Point mutations in a minibinder against a DUF6285 domain-containing protein

The surface that the binder covers is mostly helical, with hydrophobic side chains lying among polar and charged ones and a stretch of loop at one edge. It belongs to a DUF6285 domain-containing protein from Alphaproteobacteria. All structures and binding effects described here are predictions, and none has been measured.

The target sequence, which may be one domain of the protein: MGQRGRDVGRAADDRPARVRNRSRPRRPPGAGPVITHPKAEELTEAVAAWIEQIRPGLDPRNAFLARVAANALAAVTRELKQGPHAETAAQKRMAGLLGHGGPFEELNAELCERIRSGEFDVATPGLLEALRANTMEQLAIDQPSYRHEV

The starting minibinder, of 92 residues: DRDRDRDRDRERALEFYLLFRLLLMLLGDDYARRRFFPQFDPEDDALRVIYVDPDGPPPPPFDADDDYSDPDGGIFIFTLTEEDLLELIAAA

At the outset, the binder's first helix lies against target residues including L131, T135, M136 and L139, while its strands and a loop meet the target helix bearing R61, F64 and V68. Each round makes one mutation in the template, meaning the best design so far, and is judged against it.

Round 1 tests L18T, and the predicted effect is negative. In the template, L18 of the first helix rests against target T135. Threonine is shorter, more polar and less suited to a helix, so it may support this packing poorly, but the variant cannot be placed reliably enough to tell. Leucine stays.

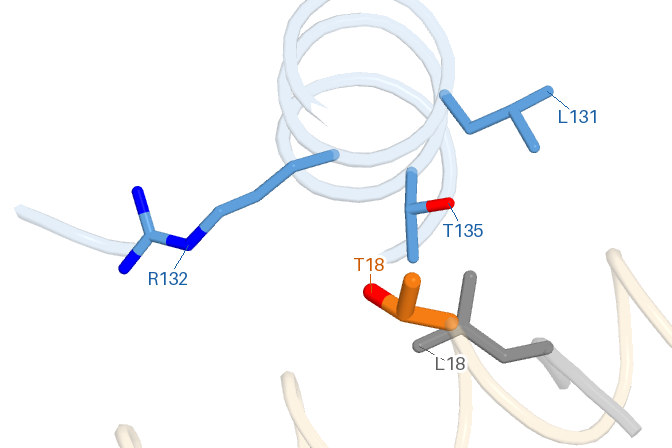
L18T beside target L131, R132 and T135, with the old side chain in gray, the new one in orange and target residues in blue. Each close-up shows one of several predicted models, with close polar atoms joined by dashes; the discussion ignores those that don't recur across predictions.

In round 2, D3S leaves the score essentially unchanged. Neither aspartate nor serine keeps a contact with the target from this position early in the first helix, which probably explains the indifference. Elsewhere, binder L26 gains packing with target I115 and binder Y17 loses it with target Q138. The mutation is not adopted.

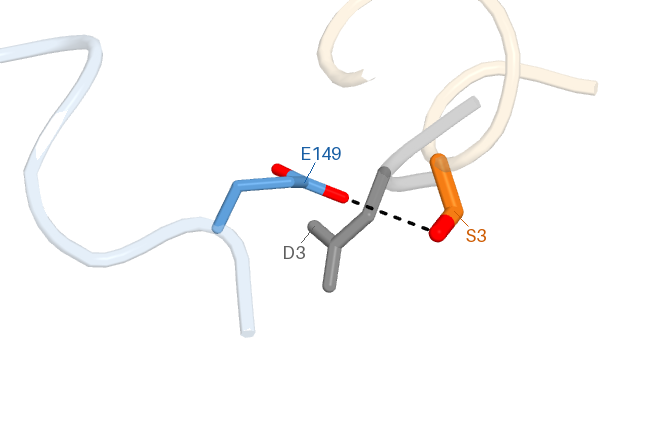
D3S with target E149, the old binder superimposed on the new pose.

Round 3 introduces L14F, whose predicted effect is neutral. Binder L14 lies against target T135 and M136, and phenylalanine keeps these partners while also reaching R132. However, the backbone hydrogen bonds from binder L26 and L27 to target R116 disappear. Gain and loss may offset each other, and the template keeps leucine.

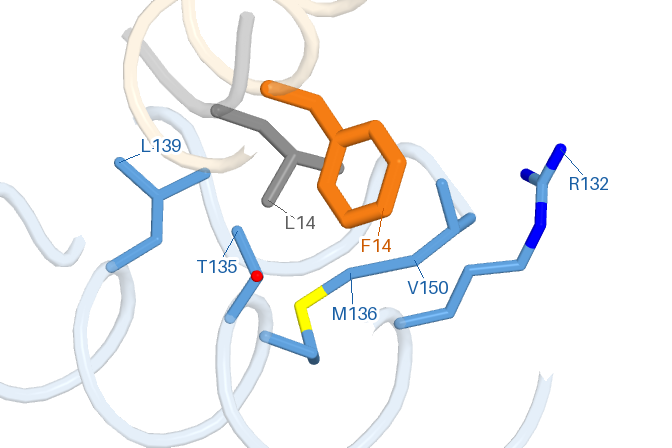
L14F among target R132, T135, M136, L139 and V150.

The G56K variant of round 4 is superior by the score. This binder loop position has no lasting contact with the target as either glycine or lysine, so the contacts do not explain the result. Lysine restricts the backbone more than glycine and adds a positive charge to an acidic binder, either of which might matter. G56K enters the template.

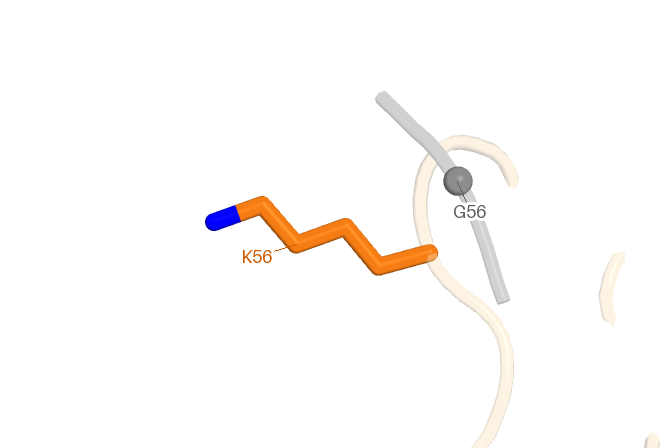
G56K, with no target residue near enough to be shown.

Round 5 makes R21N, and the predicted effect is strongly positive. The arginine, in the first helix, only grazes target T135, whereas asparagine forms hydrogen bonds with both T135 and Q138. Binder L18 also picks up target R132, and binder D41 regains a salt bridge to target R67 seen in the starting design. A short amide can both donate and accept hydrogen bonds, and it seems to match these neutral polar partners much better than a long, charged side chain does. The variant becomes the template.

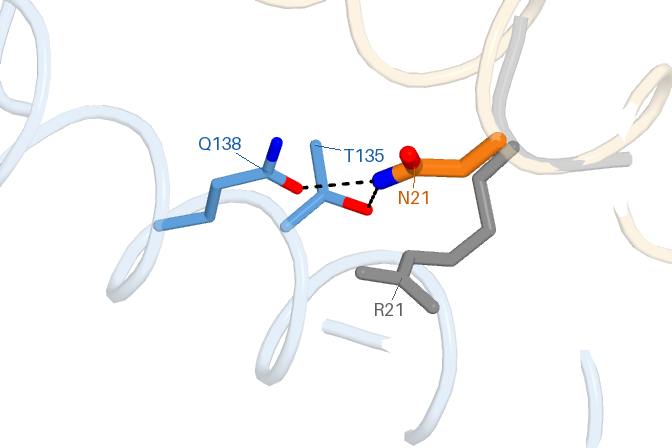
R21N with target T135 and Q138.

In round 6, L18F is inferior by the score. Binder L18 now touches target R132 and T135, and phenylalanine keeps R132 but trades T135 for L131. Along the same helix, binder Y17 also parts from target T135, binder R10 from target R147, and binder E11 loses its hydrogen bond to target H148. The ring may be too bulky for the helix to sit as before. Together with round 1, this suggests that a medium-sized aliphatic side chain suits the site, and leucine is retained.

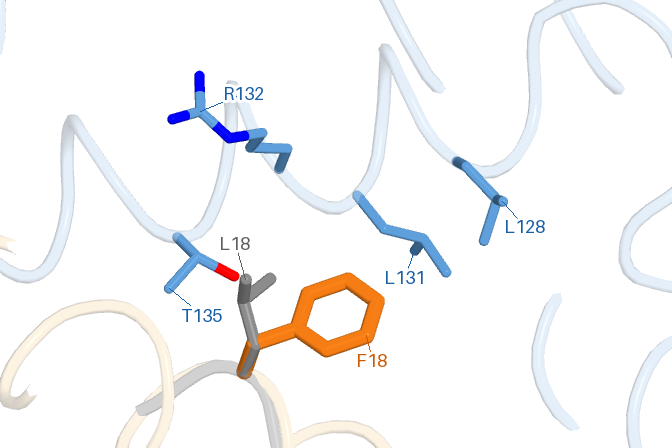
L18F among target L128, L131, R132 and T135.

Round 7 tries D67E, with a negative predicted effect. Binder D67, in a loop, makes a backbone hydrogen bond to target R61 and leans on target F64, while glutamate holds no stable contact. The salt bridge from binder D41 to target R67 also goes, as does the contact of binder Q39 with target N71. Since the charge is the same, the loop probably depends on the shorter shape of aspartate, which remains in the template.

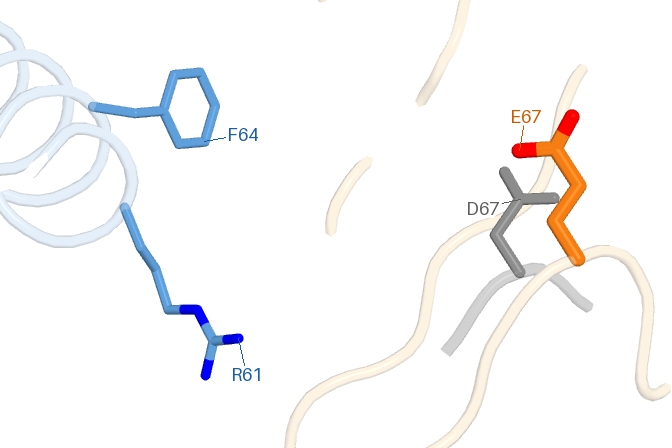
D67E beside target R61 and F64.

The R33T variant of round 8 is far inferior by the score. Neither residue at this position in the second helix engages the target steadily, so direct contacts offer no explanation. The losses appear in the first helix, where binder R10 leaves target R147 and H148 and binder E11 no longer bonds to H148. A β-branched threonine might disturb the binder's own fold, though this is conjecture. The template is unchanged.

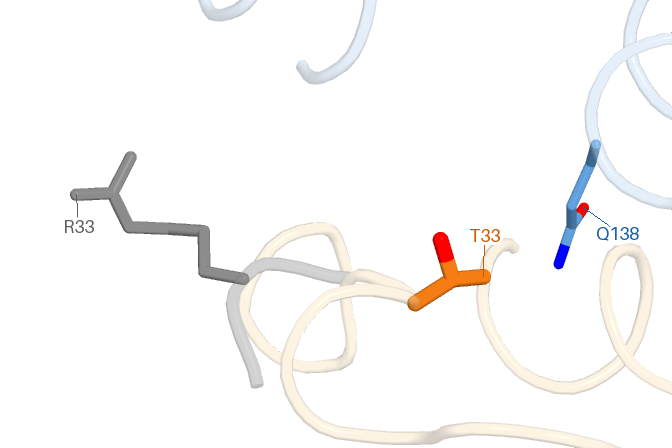
R33T with target Q138, the old binder overlaid on the new pose.

For Y17Q, in round 9, the predicted effect is positive. Binder Y17 lies across target T135, Q138, L139 and D142, with hydrogen bonds to D142 and Q143. Glutamine covers less but preserves the packing with T135 and L139 and the bond to D142. Binder L14, L18 and L26 gain contacts with target L139, L131 and I115, respectively, although a few others lapse, including that of binder L18 with target R132. The slimmer residue may let the helix settle its leucines against hydrophobic partners while still offering the carboxylate a donor. Y17Q is carried forward.

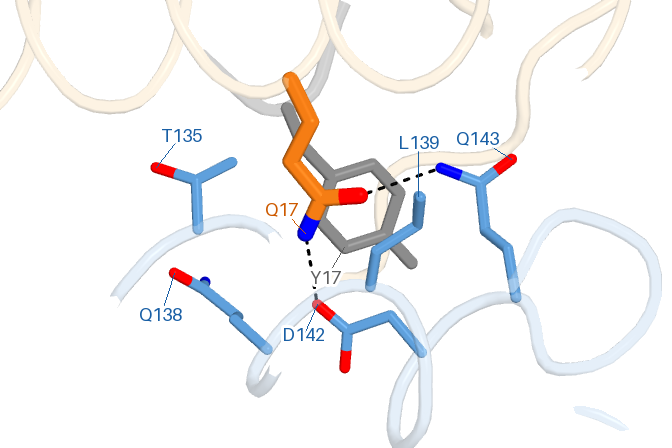
Y17Q among target T135, Q138, L139, D142 and Q143.

Round 10 tests R10D, which is inferior by a wide margin in the score. Binder R10 lies along Y146 and H148 of the target loop and makes a backbone hydrogen bond to H148. Aspartate sustains none of this, the binder shifts, and its D9 and A13 lose touch with target Y146. Arginine's length and flat cationic end suit aromatic neighbors, whereas a short acid presumably cannot reach them. Arginine is kept.

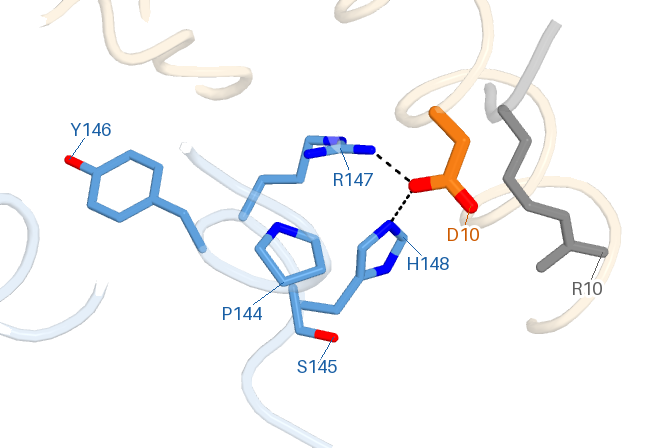
R10D beside target P144, S145, Y146, R147 and H148.

In round 11, F37S has a negative predicted effect. From the first strand, binder F37 covers target A75 and V76, and serine leaves them without a replacement contact. A salt bridge appears between binder R33 and target D142, but other interactions fade, including the backbone bond from binder L27 to target R116. The small polar residue is probably a poor substitute on this nonpolar patch, and the mutation is set aside.

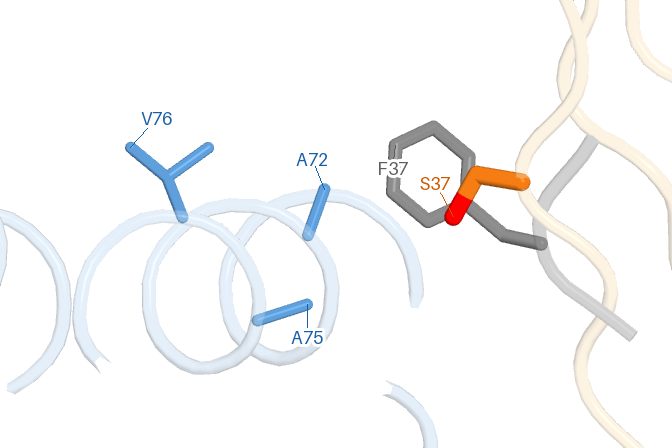
F37S with target A72, A75 and V76.

Round 12 brings A32M, and the variant is inferior by the score. Alanine and methionine alike only brush target N108 and C112 from the second helix. The binder nevertheless moves, its R35 losing salt bridges to target E79 and D142 and its Q17 losing contact with target L139. The added bulk appears to displace the binder without earning any packing, so the template retains alanine.

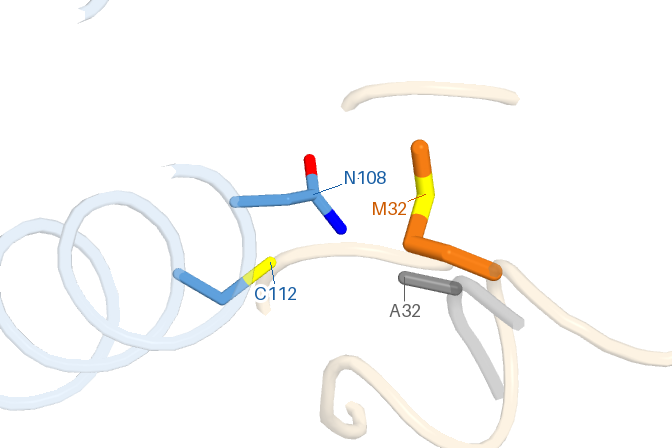
A32M near target N108 and C112.

With Q17M, in round 13, the predicted effect is strongly negative. Methionine still touches target T135, but exchanges L139 for Q138 and cannot supply glutamine's hydrogen bond to D142. The pose changes, binder R10 loses its backbone bond to target H148, and binder L14 leaves target L139 and H148. Tyrosine and glutamine both donate to D142, and methionine is close to glutamine in size, so the missing donor is a likely cause. Glutamine stays.

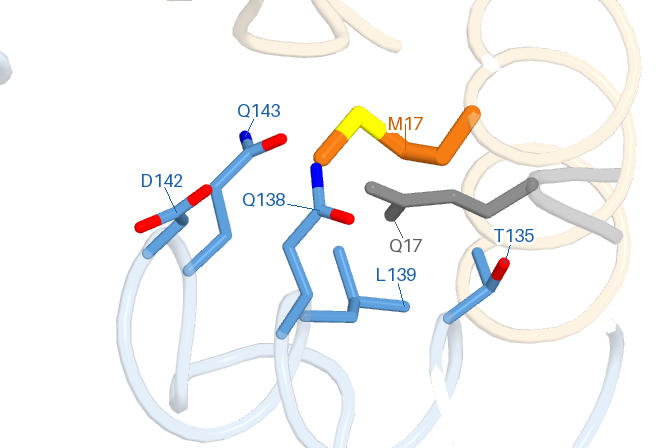
Q17M among target T135, Q138, L139, D142 and Q143.

Round 14 makes A13L, a variant far inferior by the score. Leucine meets the same target residues as alanine, L139 and Y146. Meanwhile binder Q17, a helical turn away, loses its hydrogen bond to target D142, binder L14 leaves target H148, and a backbone bond to target R116 passes from binder L27 to M25. The larger side chain may wedge the helix away from a surface that alanine lets it approach. The mutation is dropped.

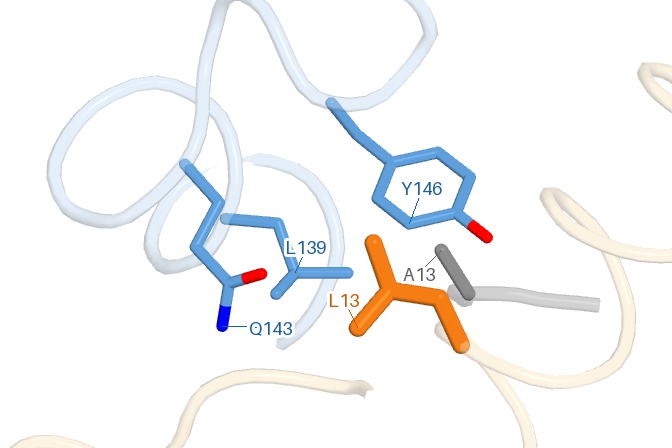
A13L beside target L139, Q143 and Y146.

In round 15, R48Q is superior by the score. Binder R48, in the second strand, has no persistent target contact in the template, and glutamine only skims target F64. The clearer change is in a binder loop, where D67 and S69 gain backbone hydrogen bonds to target R61 and binder Y68 moves from target L65 to F64. In the starting design R48 sits close to target R67, so removing a positive charge may ease the approach to this arginine-bearing helix. R48Q joins the template.

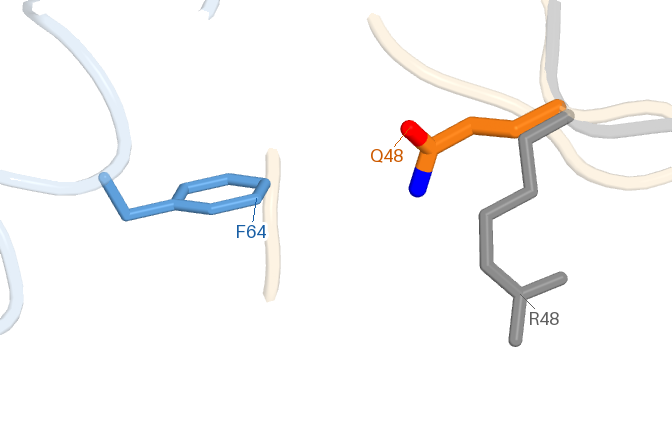
R48Q with target F64.

Round 16 tests F37L, and its predicted effect is negative. Binder F37 here spans target A72, A75 and V76, of which leucine reaches only A72. Hydrogen bonds from binder N21 to target T135 and from the binder L27 backbone to target R116 are also lost. Taken with the serine variant, this suggests that the patch calls for the breadth of a ring as well as hydrophobicity. Phenylalanine is retained.

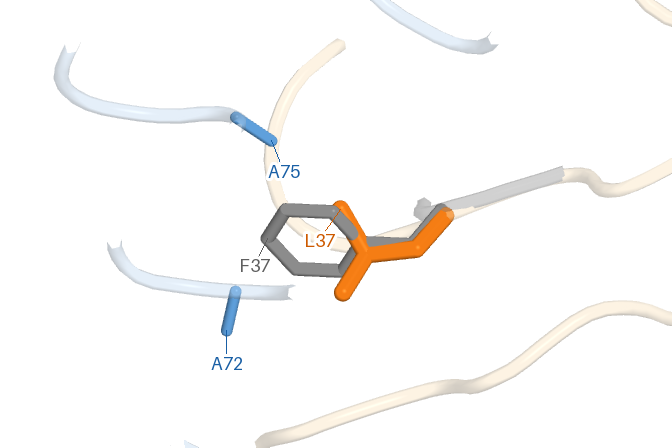
F37L with target A72 and A75, the old binder superimposed on the new pose.

The best design overall is Y17Q+R21N+R48Q+G56K. It is far superior to the starting design by the score, and its interface is predicted with confidence.

Its sequence: DRDRDRDRDRERALEFQLLFNLLLMLLGDDYARRRFFPQFDPEDDALQVIYVDPDKPPPPPFDADDDYSDPDGGIFIFTLTEEDLLELIAAA

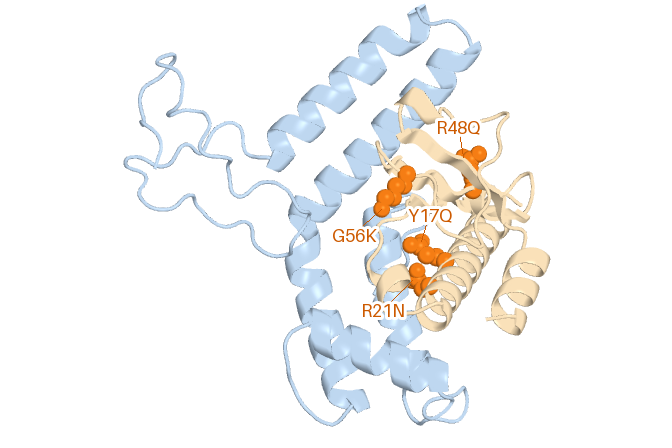
The whole final complex, with the target in pale blue, the binder in pale orange and side chains that differ from the start as orange spheres.

The predictions favor a first helix that combines aliphatic packing with compact hydrogen-bonding groups. Binder L14, L18, M25 and L26 cover a target surface running from L139 and M136 through L131 to I115, although M25 and L26 are untested. Beside them, amides suit binder position 21, facing target T135 and Q138, and position 17, facing target D142. The target's Y146 and H148 are better served by arginine than aspartate at binder position 10, with a small residue at 13. Further along the binder, the favored choices are an aromatic ring at 37 over target A72, A75 and V76, aspartate at 67 near target R61, and a neutral residue at 48. Binder R33 and K56 are also preferred, despite lacking steady contacts.

The predictions argue against extra bulk at binder positions 13 and 32, threonine or phenylalanine at 18, loss of the donor at 17, a smaller side chain at 37, a longer acid at 67, and arginine at 21 or 48. Many of the accompanying contact changes lie away from the mutated residue, so each side chain is best judged by how the whole modelled interface responds.